# Substitutions in an antibody Fv modelled against ribosomal protein L29

The Fv covers a mostly helical, arginine-rich surface of 50S ribosomal protein L29 from a Xanthomonadales bacterium. All structures and binding effects described here are model predictions, not experimental findings.

Target sequence: MKNNVNDAIGRIKQRVNVLQERKEIQKKIRFLQRSMVQVSLGAHPDRPELYKSLRRSLEKARQQLLENKNNNVALRS

Starting Fv: VH: EVQLQQSGAELVKPGSSVKISCKTSGDTFTDYAMNWVKQSHGKSLEWIGNIYPGNDYTRYNQKFKGKATLTVDKSSSTAYIQLNSLTSEDSAVYYCARYGIDYSSGDFTLKQYWGQGTTLTVSS VL: DIVMTQSPASLSASVGDTVTITCRASEFESQLVTWYQQKQGGSPQLLVYAENLLADAVPSRFSGSGSGTQFSLKINRLQPEDFGTYYCQHLNVETFAFGGGTKLEIK

Structure prediction before any mutation:
């Protein structure tokens, strides 16, 4: 009986951590999207290199979001 | 409130040039690039280029290099597009448009503003 | 140069329908795909930017998605004011290519 409660608490804690991590990744993605729009619309002399750097960061963050969502699906089961 | 007011319709002959204006009110003219967009009758939109009034940095769609020249007059908050060596292919509606990120909102929303359009007719 | 291929070119739908408009980029680019609505006699208006961020005051029945070279605009529960022409646009550091447009007409 106590082992089943501790297991359920453990699963709840892991799920909370995954959802909090998701929130942070989503915030990073929005920041990167908006930063890329500003760079695309601006006149900064380093614009092509900054755009490329932001693009790589956005691709990585989107991959992290996919991995986080896959972890959340596994925890639900 | 930001407003973009474009100059009126133009009817011109082939081979001539035209200069279309776009006057900005309600924002800081130097904070945002002015974009120019062509819309041919029955066709899609084409981005011509943009100019950043703060430092006159200008980008052109390669298709419009030599055809279009973008300038600004900061004292009047007015942007211009000059179109040279006009042909019937240049007949279109021309729009100015401004985009910028509003960082004051906390969520960094994109703001956009479009002029009403200027119809150019090149006719012999 | 990046070509944006938009489909369908025209679409007939009824109020209350859900519709999806697609746009494909000719080359892989990291995405700043933007969607516009243009009503008869008006200027284009921003709906969605950077694939899925809603512009100010745009109803949540509009949503954007996509990755790689394929992007979509979805409109749920069509309203009478949603009929018009929709354009996608790819923003990068060099050019801002538009799609050919989708005319959304009342059935």
């Amino acid at each position: 009986m106590k082992n089943n409660v501790n297991d359920a608490i453990g699963r709840i804690k892991q799920r909370v951590n995954v959802l909090q991590e998701r929130k942070e990744i989503q915030k990073k993605i929005r920041f990167l999207q908006r930063s890329m729009v500003q760079v695309s619309l601006g006149a900064h002399p380093d614009r092509p290199e900054l755009y490329k750097s932001l693009r790589r960061s956005l691709e990585k963050a989107r991959q992290q979001l996919l991995e986080n969502k896959n972890n959340n699906v596994a925890l639900r089961s | 409130e930001v407003q973009l007011q474009q100059s009126g319709a133009e009817l011109v002959k082939p081979g001539s040039s035209v200069k279309i204006s776009c006057k900005t009110s309600g924002d800081t003219f130097t904070d945002y690039a002015m974009n120019w967009v062509k819309q041919s009758h029955g066709k899609s939109l084409e981005w011509i280029g943009n100019i950043y009034p703060g430092n006159d940095y200008t980008r052109y769609n390669q298709k419009f290099k030599g055809k279009a020249t973008l300038t600004v007059d900061k004292s009047s908050s007015t942007a211009y597009i000059q179109l040279n060596s006009l042909t019937s292919e240049d007949s279109a509606v021309y729009y100015c448009a401004r985009y910028g990120i509003d960082y004051s909102s906390g969520d960094f929303t994109l703001k956009q503003y479009w002029g009403q359009g200027t119809t150019l007719t090149v006719s012999s | 140069d990046i070509v944006m291929t938009q489909s369908p070119a025209s679409l007939s739908a009824s109020v209350g329908d859900t519709v999806t408009i697609t746009c494909r980029a000719s080359e892989f680019e990291s995405q700043l795909v933007t969607w516009y609505q243009q009503k008869q006699g008006g200027s284009p208006q921003l709906l969605v930017y950077a694939e899925n961020l809603l512009a100010d005051a745009v109803p949540s029945r509009f949503s954007g998605s996509g990755s790689g070279t394929q992007f979509s605009l979805k409109i749920n529960r069509l309203q009478p004011e949603d009929f018009g022409t929709y354009y996608c646009q790819h923003l990068n550091v060099e050019t801002f290519a538009f799609g050919g447009g989708t005319k959304l007409e009342i059935k």

Numbering is sequential along each chain. Binder residues are labelled VH or VL, and unlabelled residues belong to the target.

The covered surface runs from Arg30 to Leu41, through a loop at Gly42 and Ala43, and along a helical stretch from Arg47 to Arg62. Each variant is compared with the template, the best design up to that point.

## VH p.Tyr57Val and VL p.Leu32Tyr

As a result of VH p.Tyr57Val and VL p.Leu32Tyr, predicted affinity decreases. In the template, VH Tyr57 in CDR-H2 hydrogen bonds to and rests against Arg47, while VL Leu32 in CDR-L1 packs against Met36, Val37 and Tyr51. The variant cannot be placed reliably. Valine lacks the hydroxyl and tyrosine may crowd its site, but these effects cannot be separated.

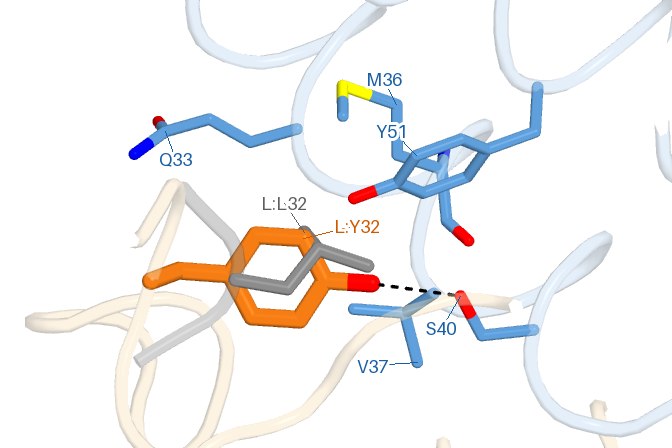
VL p.Leu32Tyr with target Gln33, Met36, Val37, Ser40 and Tyr51, showing the old side chain in gray, the new in orange and the target in blue. Dashes in these pictures mark polar contacts in a single prediction; the description keeps to bonds found in a majority of the models.

## VH p.Arg59Ser

As a result of VH p.Arg59Ser, predicted affinity toward the target is neither gained nor lost. The CDR-H2 arginine hydrogen bonds to the Ser40 backbone but lies near the like-charged Arg47. Serine keeps no stable contact. Relief of repulsion may offset the loss, as may new interactions, including a bond from VH Tyr52 to that same backbone.

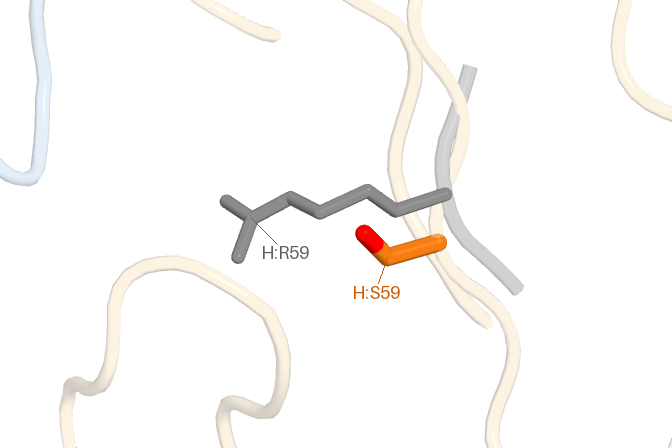
VH p.Arg59Ser, with the old binder overlaid on the new pose and no target residue near enough to draw.

## VH p.Asp107Tyr

Upon VH p.Asp107Tyr, the modelled complex forms about as readily. This CDR-H3 position loses a backbone hydrogen bond to Arg34, and tyrosine finds no lasting partner. Elsewhere, VH Tyr103 bonds to Gln38 and VL Glu29 pairs with Arg55, possibly compensating.

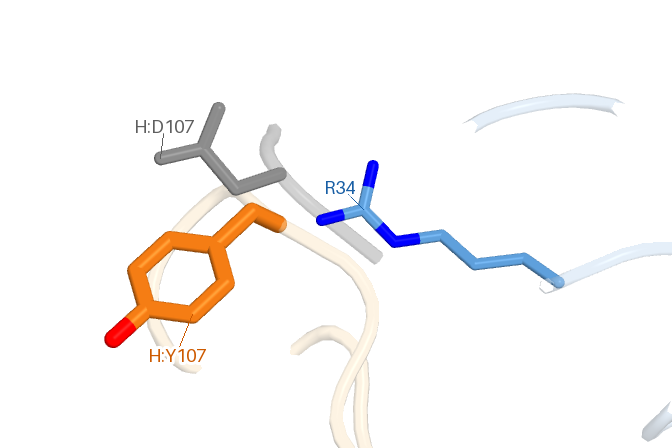
VH p.Asp107Tyr beside target Arg34.

## VL p.Gln31Arg

Our model suggests that VL p.Gln31Arg enhances recognition of the target. The CDR-L1 glutamine only grazes Leu58 and Arg62, whereas arginine forms a salt bridge with Glu59 and lies along Arg62. The ion pair apparently outweighs the nearby like charge. VL Glu29 also gains contacts with Tyr51 and Arg55, although VL Asn92 stops packing against Tyr51. This variant becomes the template.

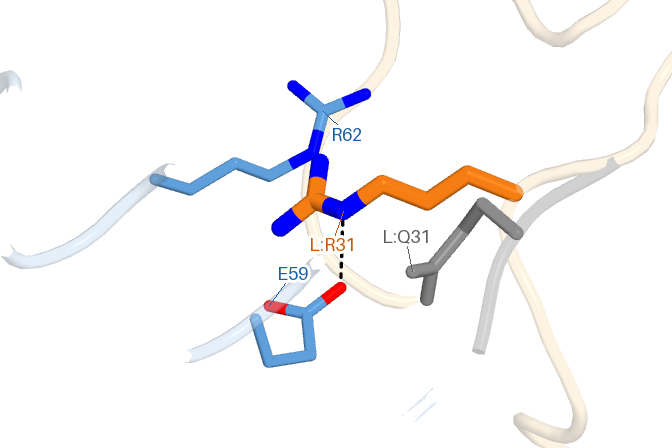
VL p.Gln31Arg with target Glu59 and Arg62.

## VH p.Phe108Trp

As a result of VH p.Phe108Trp, predicted affinity holds. In CDR-H3, tryptophan preserves the packing against Phe31 and the backbone hydrogen bond to Arg34, but no longer rests against that arginine. The larger ring offers no evident advantage, and the template is unchanged.

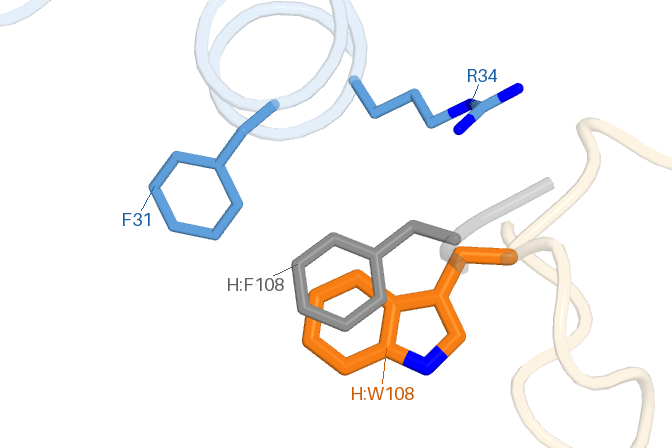
VH p.Phe108Trp with target Phe31 and Arg34.

## VH p.Ala33Gly

As a result of VH p.Ala33Gly, the design is expected neither to gain nor to lose affinity. The CDR-H1 alanine only brushes Leu41, and glycine makes no persistent contact. The methyl group probably contributes little.

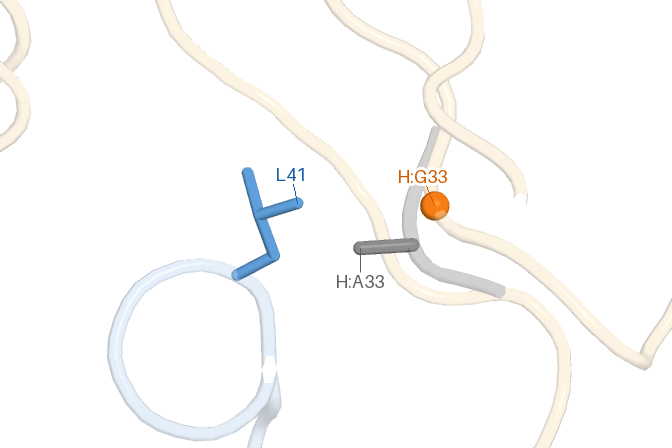
VH p.Ala33Gly near target Leu41.

## VH p.Tyr103Pro

Upon VH p.Tyr103Pro, the complex is predicted to form about as readily. Proline removes the hydrogen bond between this CDR-H3 tyrosine and Gln38, and VL Leu91 loses a backbone bond to Ser40. Neither interaction appears essential in this template.

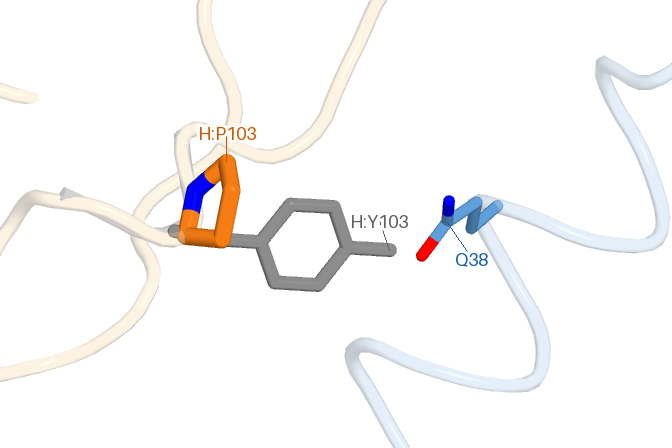
VH p.Tyr103Pro near target Gln38.

## VL p.Leu53Phe and VL p.Val93Tyr

Our model suggests that VL p.Leu53Phe with VL p.Val93Tyr leaves recognition essentially unaffected. In CDR-L2, phenylalanine keeps the leucine's packing against Arg30 and Gln33 and adds Arg34. In CDR-L3, tyrosine retains Pro48, Tyr51 and the backbone bond to Arg47, while trading Arg47 packing for Lys52. However, VL Glu29 and VL Ser30 lose hydrogen bonds to Tyr51, so gains and losses may cancel. Neither substitution is kept.

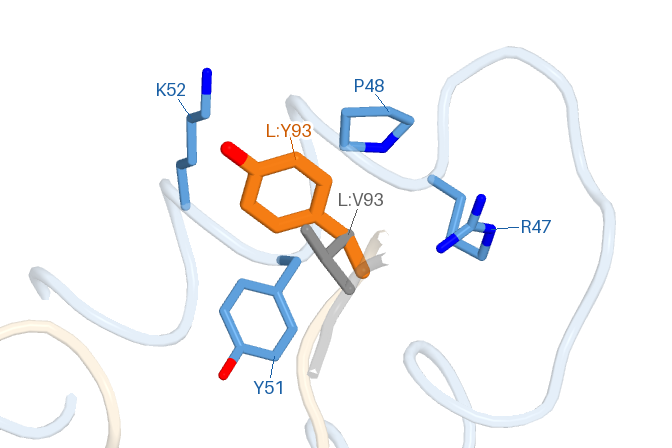
VL p.Val93Tyr with target Arg47, Pro48, Tyr51 and Lys52.

## VL p.Glu29Lys

As a result of VL p.Glu29Lys, computed affinity decreases. The CDR-L1 glutamate forms a salt bridge and a backbone bond with Arg55, and both bonds to and packs against Tyr51. Lysine retains only slight contact with Tyr51. Reversing the charge beside Arg55 is the likely cause.

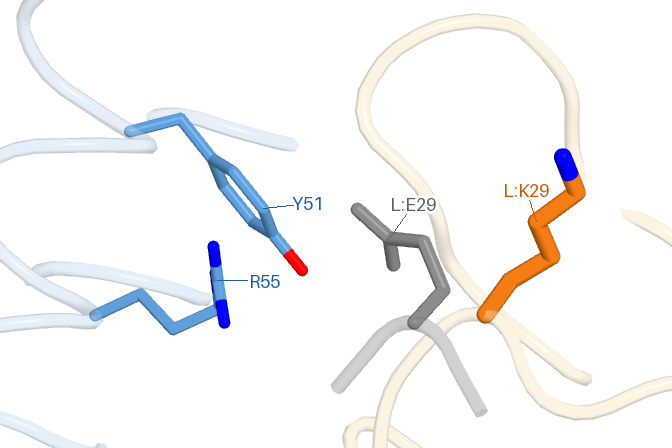
VL p.Glu29Lys with target Tyr51 and Arg55.

## VL p.Leu53Ala

As a result of VL p.Leu53Ala, a large amount of predicted affinity is lost. The leucine lies against Arg30 and Gln33, and with alanine no dependable binding arrangement emerges. Since phenylalanine was accommodated in a paired variant, this site probably needs enough bulk to reach the hydrocarbon portions of those long side chains.

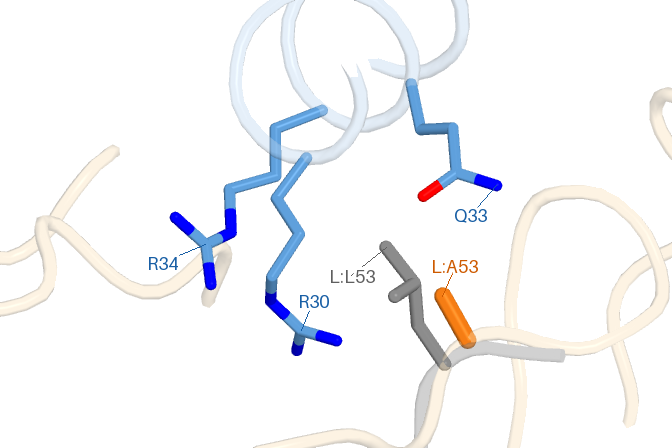
VL p.Leu53Ala with target Arg30, Gln33 and Arg34.

## VH p.Phe108Leu

Upon VH p.Phe108Leu, the modelled complex forms about as readily. Like tryptophan, leucine keeps the Phe31 contact and the backbone bond to Arg34 while giving up packing against that arginine. An aromatic ring therefore seems unnecessary here.

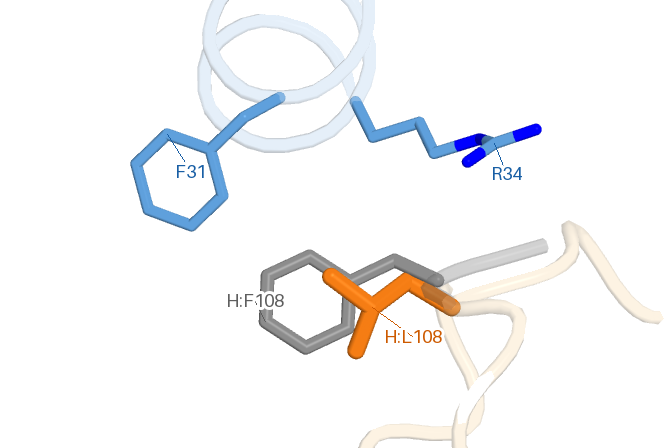
VH p.Phe108Leu with target Phe31 and Arg34.

## VH p.Asn50Gly and VL p.Leu53Val

Our model suggests that VH p.Asn50Gly with VL p.Leu53Val severely hinders recognition, and the variant's position on the target is uncertain. VH Asn50 in CDR-H2 has only marginal contact with Leu41, whereas VL Leu53 rests on Arg30 and Gln33. Shortening the leucine fits the alanine result, though the glycine could also unsettle its loop.

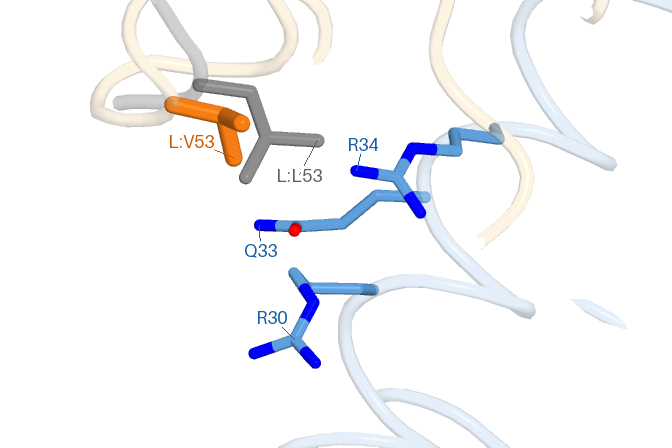
VL p.Leu53Val with target Arg30, Gln33 and Arg34.

## VL p.Ser30Arg and VL p.Arg31Phe

As a result of VL p.Ser30Arg and VL p.Arg31Phe, predicted affinity decreases. VL position 30 exchanges a hydrogen bond to Tyr51 for packing against Arg55 and Glu59. VL position 31 gives up its Glu59 salt bridge and Arg62 contact to lie against Met36. The new packing apparently fails to replace the polar interactions, although neither substitution can be blamed alone.

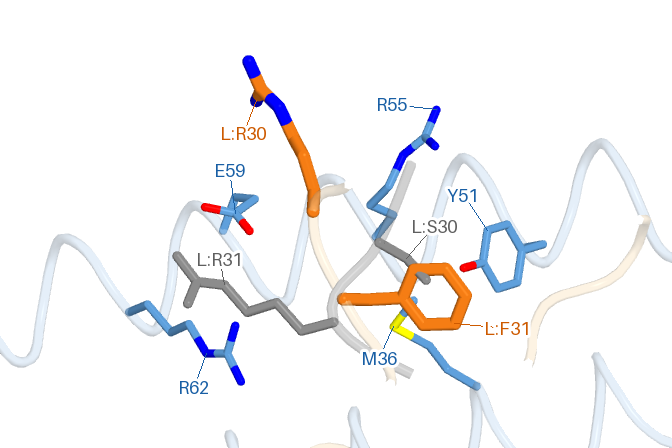
VL p.Ser30Arg and VL p.Arg31Phe with target Met36, Tyr51, Arg55, Glu59 and Arg62.

## VH p.Leu110His

As a result of VH p.Leu110His, affinity toward the target is predicted to be gained. Both leucine and histidine pack against Val37 from CDR-H3, so the local contacts do not explain the improvement. The effect may be indirect: VL Glu94 gains a salt bridge with Arg47 and VL Arg31 packs against Glu59, while VH Phe108 loses its backbone bond to Arg34. The histidine joins VL Arg31 in the template.

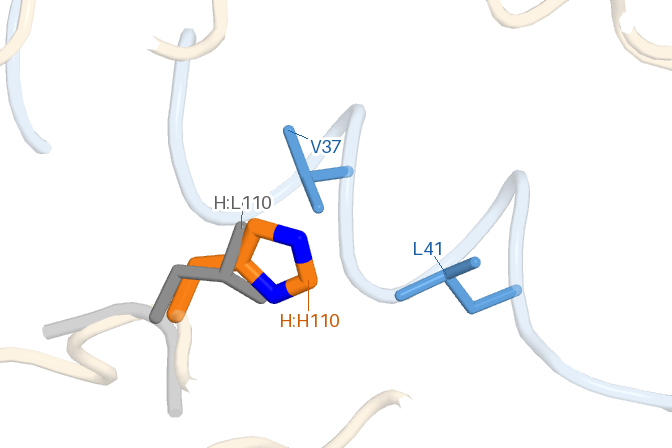
VH p.Leu110His with target Val37 and Leu41.

## VH p.Phe108Leu and VL p.Arg31Glu

Upon VH p.Phe108Leu and VL p.Arg31Glu, the modelled complex forms less readily. VH position 108 goes from skimming Arg34 to packing against Phe31. The new glutamate loses the Glu59 salt bridge and hardly reaches Arg62, and VL Glu29 disengages from Tyr51. Because the leucine alone was neutral in the previous template, the charge reversal is the more probable cause.

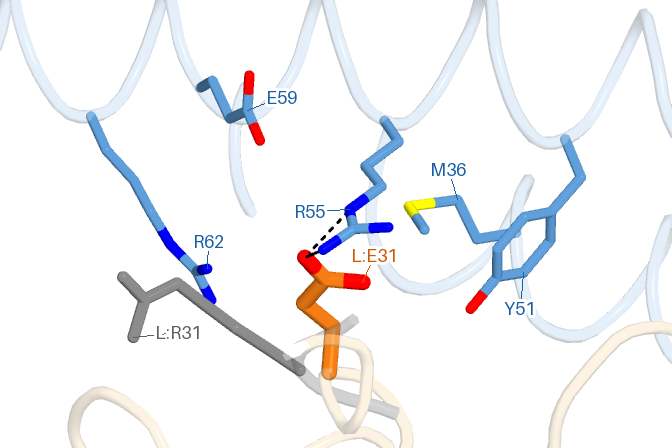
VL p.Arg31Glu with target Met36, Tyr51, Arg55, Glu59 and Arg62.

## VL p.Leu32Asn and VL p.Val93Tyr

Our model suggests that VL p.Leu32Asn with VL p.Val93Tyr enhances recognition. Asparagine replaces the leucine's packing against Met36, Val37 and Tyr51 with a hydrogen bond to Ser40. Tyrosine keeps the valine's contacts with Arg47 and Tyr51 and extends its broad ring to Pro48 and Lys52. VH Ile101 also reaches Leu41. The tyrosine appeared earlier in a neutral pair on another template, so the credit cannot be apportioned. Both substitutions are carried forward.

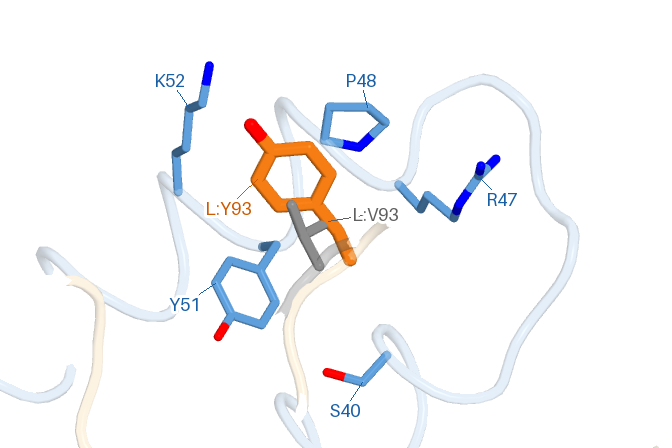
VL p.Val93Tyr with target Ser40, Arg47, Pro48, Tyr51 and Lys52.

## VH p.Tyr103His and VL p.Tyr93Lys

As a result of VH p.Tyr103His and VL p.Tyr93Lys, predicted affinity decreases sharply, and the model settles on no reliable complex. In the template, VH Tyr103 bonds to and packs against Gln38, while VL Tyr93 spans Arg47, Pro48, Tyr51 and Lys52. Proline was tolerated earlier at VH position 103, so suspicion falls on the lysine, which brings positive charge near Arg47 and Lys52. It is not tested alone, however.

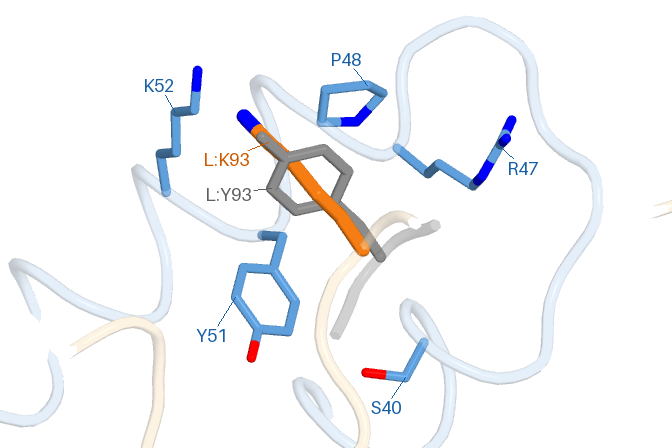
VL p.Tyr93Lys overlaid on the earlier design's pose, with target Ser40, Arg47, Pro48, Tyr51 and Lys52.

## VH p.Phe108Gln and VL p.Glu29Tyr

As a result of VH p.Phe108Gln and VL p.Glu29Tyr, much of the computed affinity is lost. Where phenylalanine only skims Arg34, glutamine packs against Phe31 and Arg34 and forms a backbone bond to the latter. The tyrosine stays against Tyr51 and Arg55 but lacks the glutamate's hydrogen bond to the former and salt bridge to the latter. VH Tyr57 also releases Arg47. Losing the carboxylate fits the VL p.Glu29Lys result, but the glutamine may contribute.

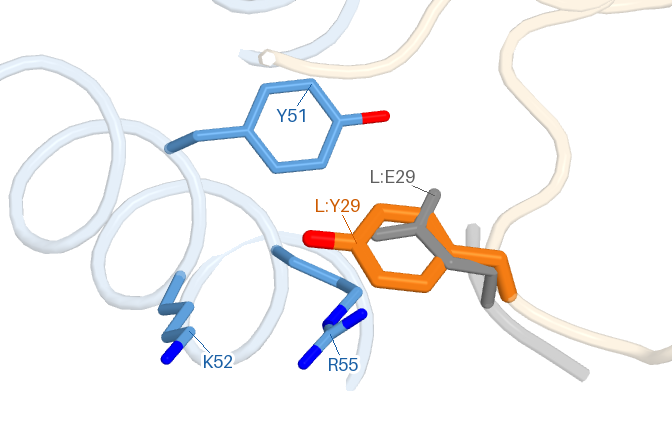
VL p.Glu29Tyr with target Tyr51, Lys52 and Arg55.

## The design carrying VH p.Leu110His and VL p.Gln31Arg, p.Leu32Asn and p.Val93Tyr

This design is the best overall. It is predicted to bind far better than the starting Fv, with moderate confidence in its interface.

Final Fv: VH: EVQLQQSGAELVKPGSSVKISCKTSGDTFTDYAMNWVKQSHGKSLEWIGNIYPGNDYTRYNQKFKGKATLTVDKSSSTAYIQLNSLTSEDSAVYYCARYGIDYSSGDFTHKQYWGQGTTLTVSS VL: DIVMTQSPASLSASVGDTVTITCRASEFESRNVTWYQQKQGGSPQLLVYAENLLADAVPSRFSGSGSGTQFSLKINRLQPEDFGTYYCQHLNYETFAFGGGTKLEIK

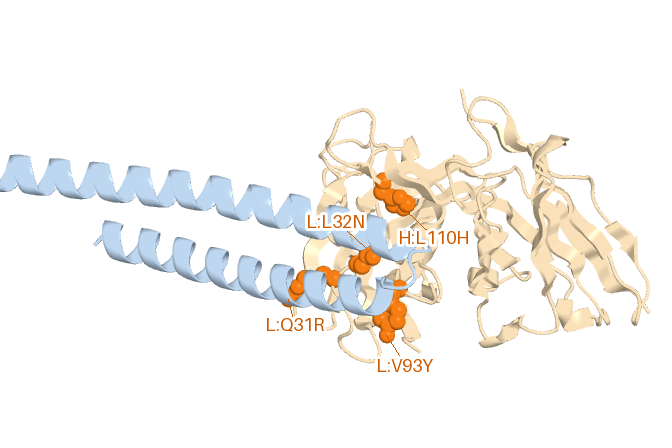
The whole final complex, with the target in pale blue, the binder in pale orange and side chains that differ from the start as orange spheres.

## What the target wants from a binder

The predictions favor matched charges in CDR-L1: an acid at VL position 29 facing Arg55 and Tyr51, and arginine at VL position 31 reaching Glu59. They also favor a nonpolar side chain at least as large as leucine at VL position 53, against Arg30 and Gln33.

Asparagine at VL position 32, bonding to Ser40, and tyrosine at VL position 93, lying across Pro48 and Tyr51, are favored as a pair. Histidine is preferred to leucine at VH position 110, beside Val37, for unclear reasons. VH Tyr57 on Arg47, and VH Tyr99, VH Ile101 and VL Phe96 around Leu41, also carry the modelled interface, though none is varied alone. VH positions 33, 59, 103, 107 and 108 tolerate the single substitutions tried.

The predictions argue against shortening VL Leu53, against removing or reversing the charges at VL positions 29 and 31 and, more tentatively, against lysine at VL position 93.